Substitutions in a minibinder against an SSB domain protein

The target is an SSB domain containing protein from Cucujiformia, possibly just one domain of it.

Target sequence: MLRNLKPLRLIRQSSSTSTNEHETPKIEKTINSVQLLGRVGGDPQRKGSEEHPMVTFSLATHTNYRYESGQFLQRTEWHRVICFKPGLRETIMNFLKKGQRVHVSGRITYGEITGEDGKTKTTTAITADDIIFFQSTTQ

Starting binder: QNYDKEKIREGLRELYDDAEDYAVYLSAGPDVNVQDYINDFKRNLRRIEKKYGKYIGRFLRNVMKRLDKVKSRDEFKKFLSELQEEVEELLSQ

Co-folded model of the target and the binder:
Amino acid sequence: MLRNLKPLRLIRQSSSTSTNEHETPKIEKTINSVQLLGRVGGDPQRKGSEEHPMVTFSLATHTNYRYESGQFLQRTEWHRVICFKPGLRETIMNFLKKGQRVHVSGRITYGEITGEDGKTKTTTAITADDIIFFQSTTQ
Amino acid sequence: QNYDKEKIREGLRELYDDAEDYAVYLSAGPDVNVQDYINDFKRNLRRIEKKYGKYIGRFLRNVMKRLDKVKSRDEFKKFLSELQEEVEELLSQ
């Protein structure tokens, strides 16, 4: 029956530790949260294995720039969205369509591949936890 | 000019995007048999061939032959990286 709690040092307290054998390891709190509002670039695709399926789609957002010359430029950024969550995967496959406006909440995740020289190449995706549809697909 | 060239680019972009999807999947899905991912990527290649085979079919057949030789997770990661580099080069033309 031992608990191994280490106090959080960020606040510089001299605090007593609890002694309890069910104590979990000290876990530092972090946040990985992304929200995107944009338009779907193409119909979603089901990929992966039967046991570990995923659903993917692209989402476009815009950034507007105004230069000192008076020139205006709009840049479109394409985000890879991947969904592993079972209920949400089926909702996406059944209702999401190209061009639809959606809000995606989730987390940024990374993929890793190995190049010719053994050097690691990194790619990114937004792993979706929730999607809000702005069109009539939910009516 | 120009409808064929656009269709070539569309097919290559889909292939690039598929490779990125699987790179993320390999990192985020720890306990899956890599052969299942390889088989599913082969299905995606066939899907792209149905849509774009007229334009990039020779390239896709070459990619499929190389994929048939891939057996391990490390080999698949290398395959995906090489595929993306080839596609980037083709798109730069």
């Amino acid at each position: 029956m031992l608990r191994n709690l280490k106090p959080l040092r960020l606040i510089r307290q001299s605090s007593s530790t609890s002694t309890n054998e069910h104590e979990t390891p000290k876990i530092e709190k972090t946040i990985n949260s992304v929200q995107l509002l944009g338009r779907v670039g193409g119909d979603p695709q089901r990929k992966g294995s039967e046991e570990h399926p995923m659903v993917t789609f692209s989402l476009a957002t815009h950034t507007n720039y105004r230069y000192e010359s008076g020139q205006f430029l709009q840049r479109t950024e394409w985000h890879r969205v991947i969904c592993f969550k079972p209920g949400l995967r089926e909702t996406i496959m059944n209702f999401l369509k190209k061009g639809q406006r959606v809000h995606v909440s989730g987390r940024i995740t990374y993929g890793e591949i190995t190049g010719e020289d053994g050097k690691t190449k990194t790619t990114t995706a937004i792993t979706a936890d929730d999607i809000i549809f702005f069109q009539s697909t939910t009516q | 000019q120009n409808y064929d060239k656009e269709k070539i680019r569309e097919g290559l972009r889909e292939l690039y995007d598929d490779a990125e999807d699987y790179a993320v999947y390999l990192s985020a899905g720890p306990d899956v048999n890599v052969q299942d991912y390889i088989n599913d990527f082969k299905r995606n290649l066939r899907r792209i061939e149905k849509k774009y085979g007229k334009y990039i079919g020779r390239f896709l057949r070459n990619v499929m032959k190389r994929l048939d030789k891939v057996k391990s997770r490390d080999e698949f990661k290398k395959f995906l990286s090489e595929l993306q580099e080839e596609v980037e080069e083709l798109l730069s033309q």

Every structure and every verdict on binding here is predicted by computer, and none is measured.

What does S27R do to the starting design? S27, in the binder's first helix, hydrogen bonds to the backbone of target E112. Predicted binding stays about the same, so the serine remains. The arginine lies against target Y110 and G111 and forms a salt bridge with E112, perhaps only making up for the lost backbone bond.

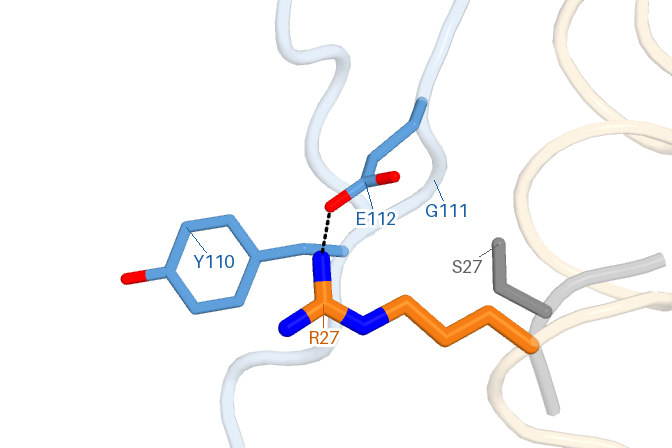
S27R beside target Y110, G111 and E112, with the old side chain in gray, the new one in orange and the target's residues in blue. Here and below, any dashes link polar atoms that lie close in one sampled model; some don't hold up in repeat predictions, and the text doesn't count them.

How does K77H fare in the third helix? The binder's lysine only grazes target E112, I113 and T114. The substitution is expected to hurt. No reliable binding arrangement emerges, and such faint starting contacts do little to explain why.

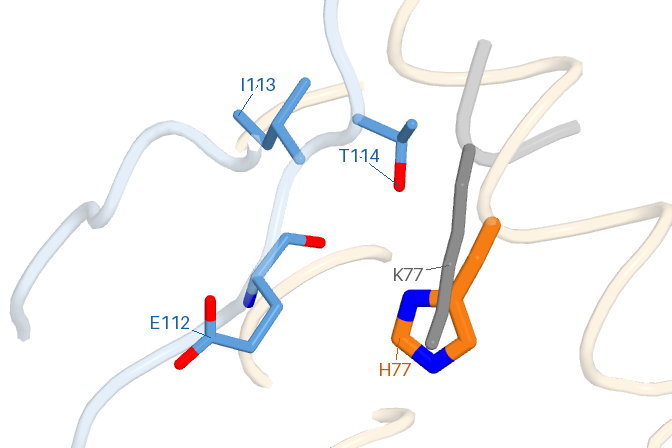
K77H with target E112, I113 and T114.

What about S81V, one turn along? This serine rests against target I113. Valine is expected to hurt, and the model cannot place the binder with confidence. A hydrophobic group might seem a natural partner for isoleucine, but a branched side chain may be too bulky here.

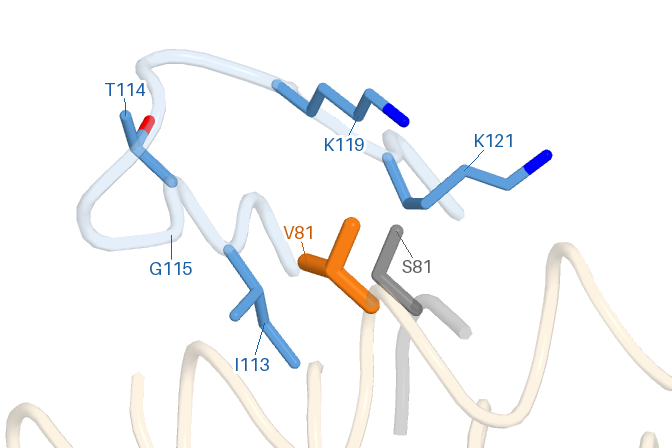
S81V with target I113, T114, G115 and K121.

What happens when Y22F and Y37E come together? Y22, in the first helix, lies against target K47 and M54 and hydrogen bonds to the backbone of G48, while Y37, in the second, brushes G48 and S49. The pair is expected to hurt badly. The binder's position becomes uncertain. One substitution removes a hydroxyl and the other trades a ring for a charge, and this round cannot separate their effects.

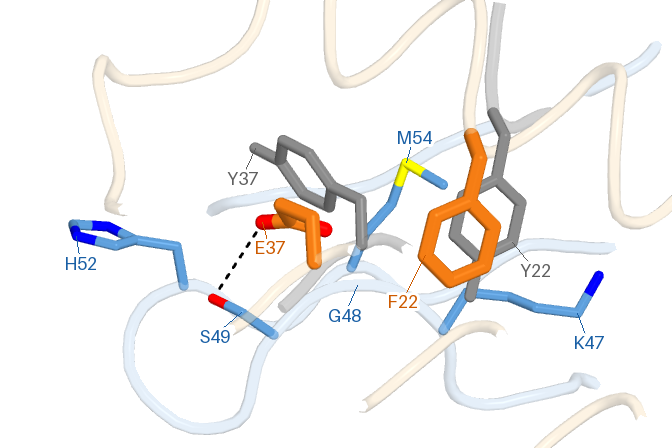
Y22F and Y37E with target K47, G48, S49, H52 and M54.

Does R43K make a difference? R43, in the second helix, makes only glancing contact with target G48. The prediction is essentially unchanged, and arginine stays. Lysine skims target S49 instead, and keeping the charge at such a marginal position probably alters little.

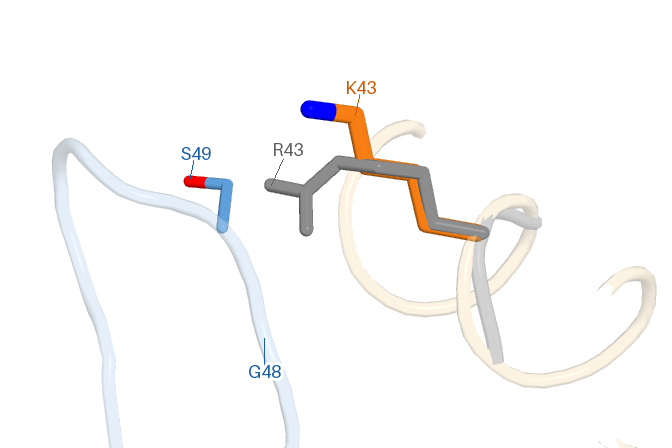
R43K near target G48 and S49, with the old binder laid onto the new pose.

What comes of D21F in the first helix? The aspartate forms salt bridges with target K47 and R80 and a hydrogen bond with T56. Phenylalanine is expected to hurt. It leaves no dependable model of the complex, plausibly because a nonpolar ring can neither balance those positive charges nor bond to the threonine.

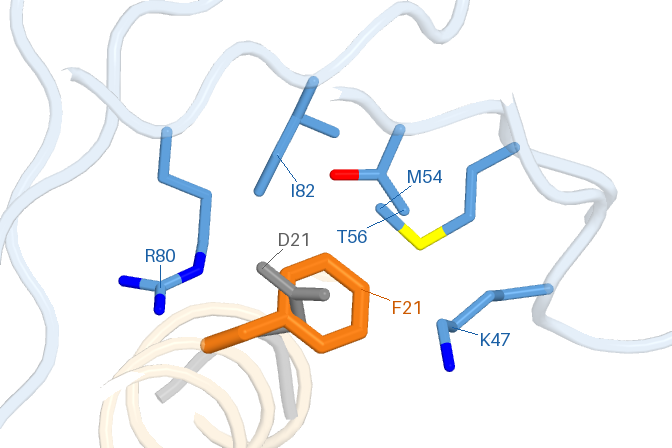
D21F with target K47, M54, T56, R80 and I82.

And the same exchange a turn earlier, D17F? D17 has a salt bridge and a backbone hydrogen bond with target R80. This one is expected to help, and it becomes the best design so far. The ring packs against R80, binder Y22 gains contact with target G48, and binder V24 with Y110, although binder E20 loses its salt bridge to R80. Arginine offers a flat face as well as a charge, and an aromatic ring may use that face while binder D21 still answers the charge.

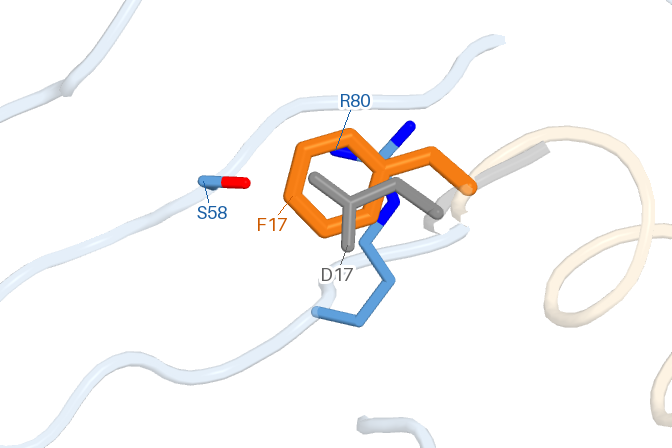
D17F with target S58 and R80.

With F17 in place, what does Q84L do? This third-helix glutamine lightly touches target I113 and K121. Leucine is expected to hurt. The binder finds no convincing placement. A polar side chain may suit this edge of the interface, though the contacts are too thin to say.

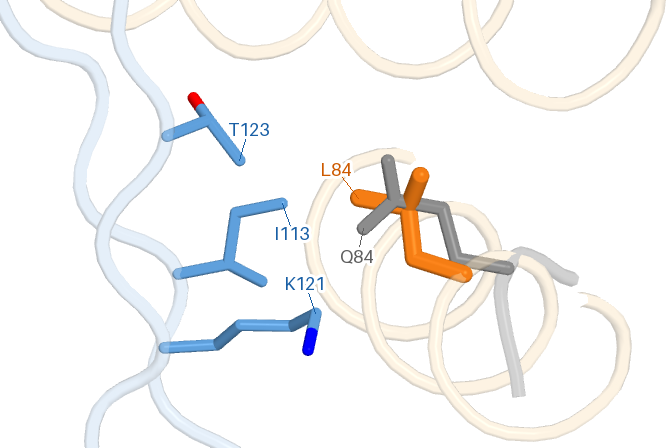
Q84L with target I113, K121 and T123.

How does the first helix respond to Y25K? The tyrosine packs against target H52, M54 and F84 and hydrogen bonds to the backbone of H52. Lysine is expected to hurt a great deal. The complex can no longer be modelled reliably, probably because a thin, charged chain cannot cover this largely aromatic and nonpolar patch as a ring does.

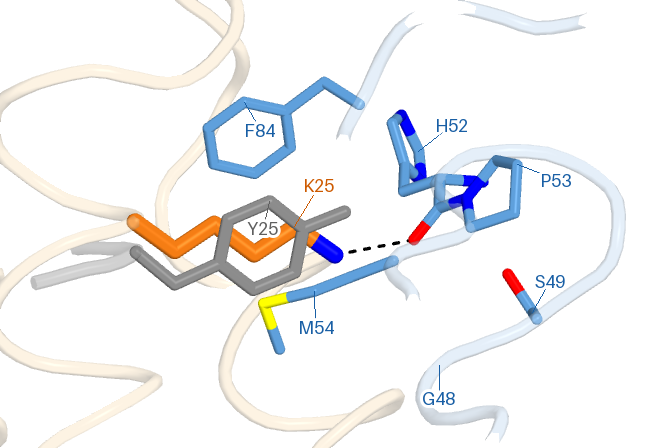
Y25K with target G48, H52, M54 and F84.

What do N44H and E85N do together? N44, in the second helix, just reaches target K47, and E85, in the third, grazes G115 and K121. The combination is expected to help, and both join F17 in the best design so far. H44 leans on target K47 and hydrogen bonds to the backbone of R46, while N85 hydrogen bonds to K121. Binder R43 also bonds to the R46 backbone and binder K77 settles against I113, though binder Y22 loses some packing. Turning loose contacts into defined hydrogen bonds may explain the gain, but neither substitution can be credited alone.

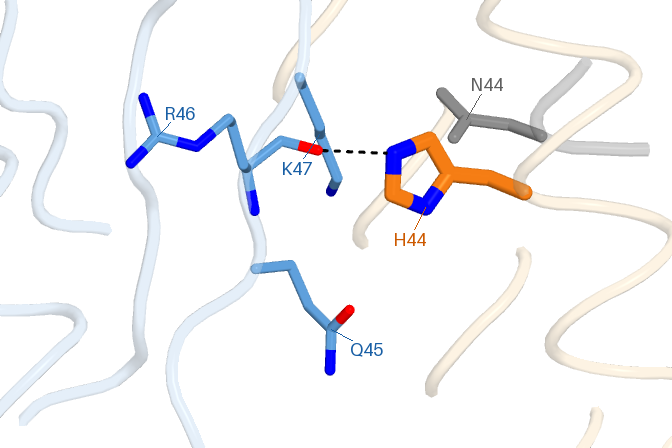
N44H with target Q45, R46 and K47.

What follows from R47H? The binder's R47, in the second helix, packs against target Q45 and hydrogen bonds to it. The swap is expected to hurt. Histidine keeps no consistent contact with the target, which suggests it is too short to span the gap.

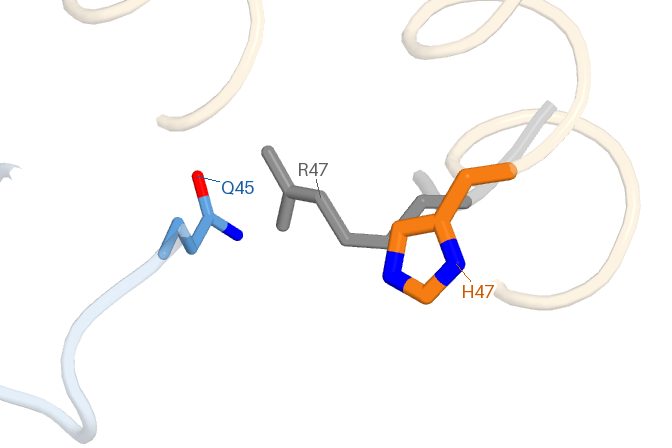
R47H with target Q45.

How do D21N and V32L fare as a pair? D21 holds its salt bridges to target K47 and R80 and its hydrogen bond to T56, while V32, in the loop after the first helix, touches H52. Together they are expected to hurt severely. No trustworthy arrangement is found. Asparagine keeps aspartate's shape without its charge, so lost salt bridges would fit both this round and D21F, but the larger leucine could also be responsible.

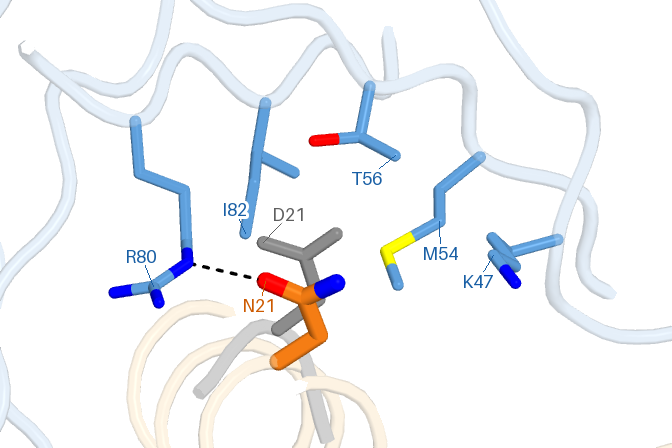
D21N with target K47, M54, T56, R80 and I82.

What does K77F bring? In the best design so far, this lysine lies against target I113. Phenylalanine is expected to hurt. It touches the same isoleucine, so the contacts offer no clear explanation. Since histidine also fared worse, the position may prefer a flexible, charged chain to a ring.

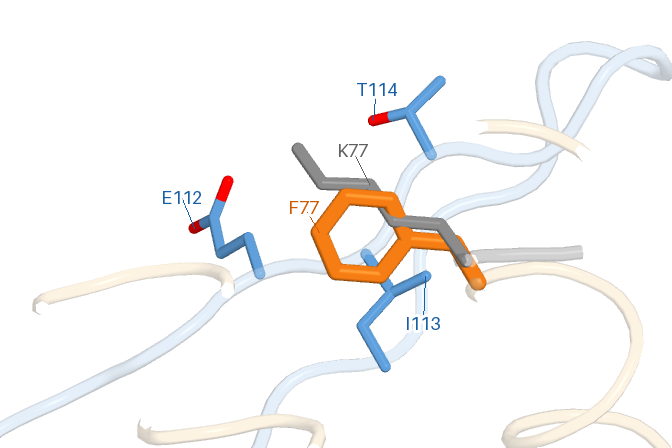
K77F with target E112, I113 and T114.

Does N39D matter? This second-helix asparagine has no lasting contact with the target. The substitution is expected neither to help nor to hurt, and it is not kept. Aspartate makes no lasting contact either, so its charge probably has nothing to act on.

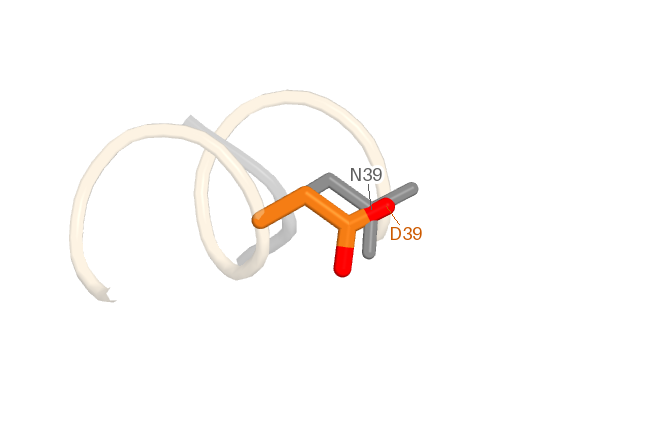
N39D, with no target residue close enough to be drawn.

What is the effect of S81I? The binder's serine still sits against target I113. Isoleucine is expected to hurt. It keeps that contact, but the binder shifts: its Y37 and H44 meet target G48 and Q45, and its V24 leaves A125. Taken with the valine result, this suggests little room for a branched hydrophobic group.

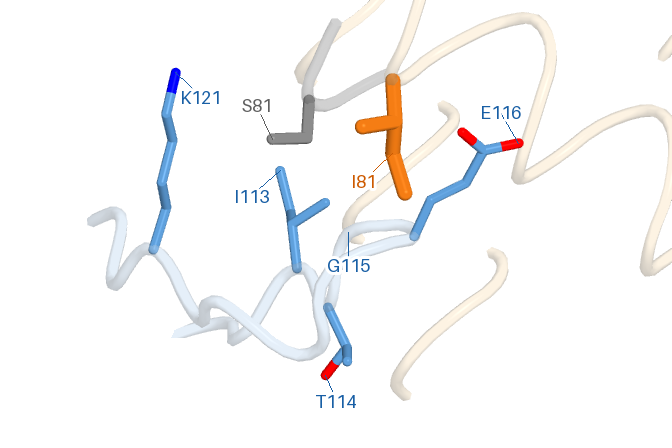
S81I with target I113, T114, G115, E116 and K121.

How does F17W compare? The binder's phenylalanine rests on target R80. The larger ring is expected to hurt. Tryptophan also packs on R80 and binder Y37 picks up G48, but binder V24 loses G111 and binder K77 loses I113. The extra bulk may ease the binder away from the target strand carrying those two residues.

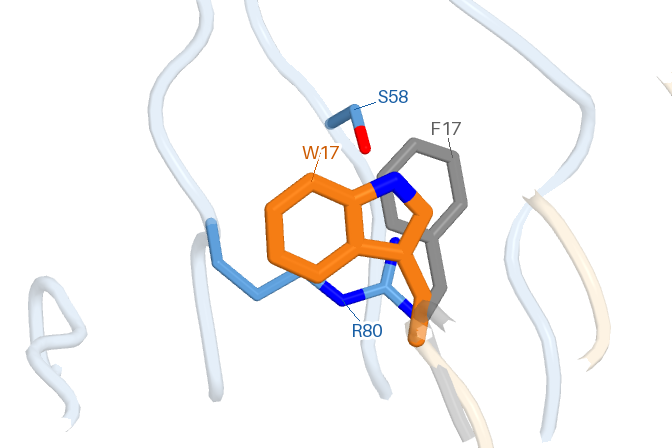
F17W with target S58 and R80.

What does E20D change? E20, in the first helix, packs against target T123 and hydrogen bonds to it. Binding is predicted to be much the same, so glutamate stays. Aspartate preserves both interactions, suggesting that length alone matters little here.

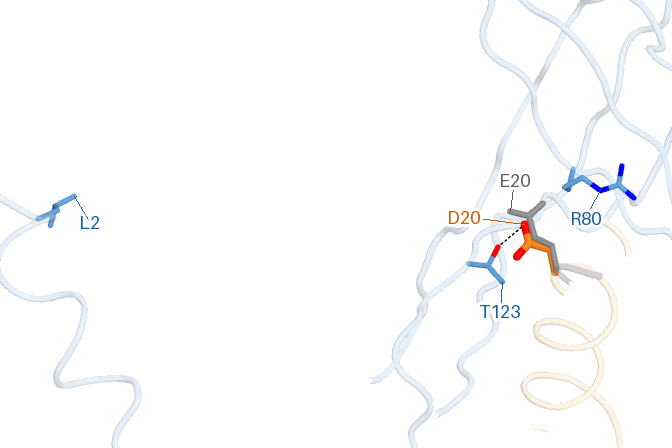
E20D with target L2, R80 and T123.

What results from combining S27T and H44F? Binder S27 touches target G111 and hydrogen bonds to the backbone of E112, while binder H44 bonds to the backbone of R46 and leans on K47. This pairing is expected to hurt heavily. The model no longer settles on a placement. Phenylalanine's ring cannot replace histidine's hydrogen bond, and threonine's extra methyl may crowd the target strand, but either or both could be the cause.

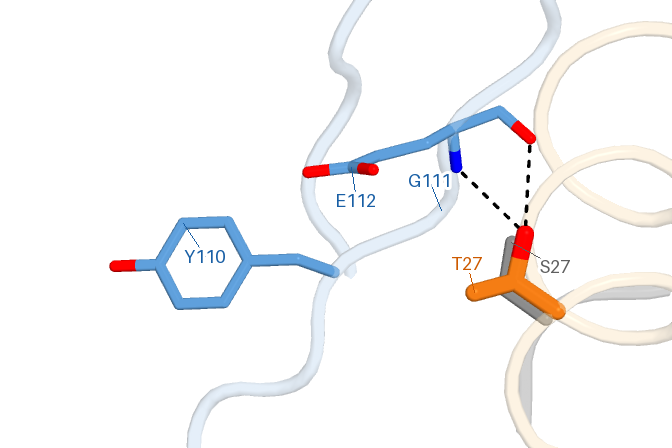
S27T with target Y110, G111 and E112.

And what about E20T? The glutamate's partner is still target T123, through packing and a hydrogen bond. Threonine is expected to help greatly, and it enters the best design so far. It keeps both interactions, while binder F17 gains target W78 and H79 and binder R13 also reaches W78. Some contacts go, including binder Y22's hydrogen bond to G48, A23's contact with I113 and V24's with A125. Because aspartate made no difference, shortening alone is an unlikely explanation. Losing the charge or adding a branch may let the first helix settle toward W78.

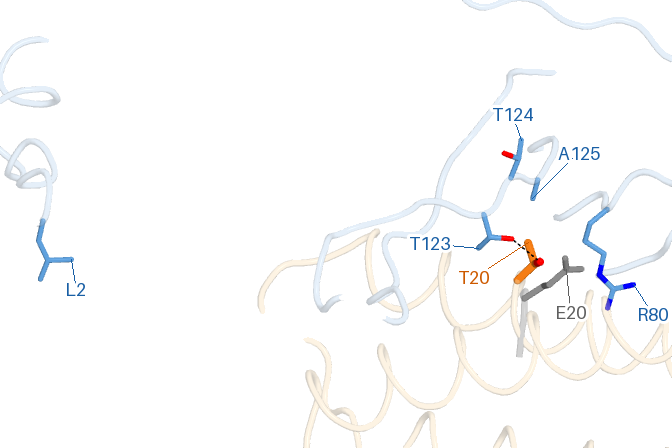
E20T with target L2, R80, T123, T124 and A125.

The best design overall carries D17F, E20T, N44H and E85N. It is predicted to bind far better than the start, with a confidently modelled interface.

Final binder: QNYDKEKIREGLRELYFDATDYAVYLSAGPDVNVQDYINDFKRHLRRIEKKYGKYIGRFLRNVMKRLDKVKSRDEFKKFLSELQNEVEELLSQ

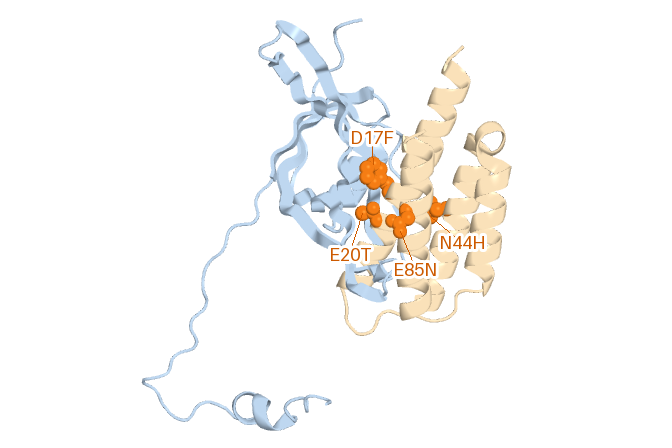
The whole final complex, with the target in pale blue, the binder in pale orange and the side chains that differ from the start as orange spheres.

The predictions favor a binder whose first helix carries the interface across the target's strands. They favor phenylalanine at binder position 17 against target W78, H79 and R80, and a small, neutral threonine at 20 bonding to T123. Aspartate suits 21, between target K47, T56 and R80, and tyrosine suits 25, over H52, M54 and F84.

Around that core, the favored binder residues are mostly polar: a long arginine at 47 to reach target Q45, and histidine at 44 with asparagine at 85, supported only as a pair, bonding to the R46 backbone and K121. Beside target I113, the models prefer lysine at 77, a small serine at 81 and glutamine at 84. They argue against making that part of the third helix more hydrophobic, enlarging the ring at 17, or giving up the charge at 21 or the ring at 25.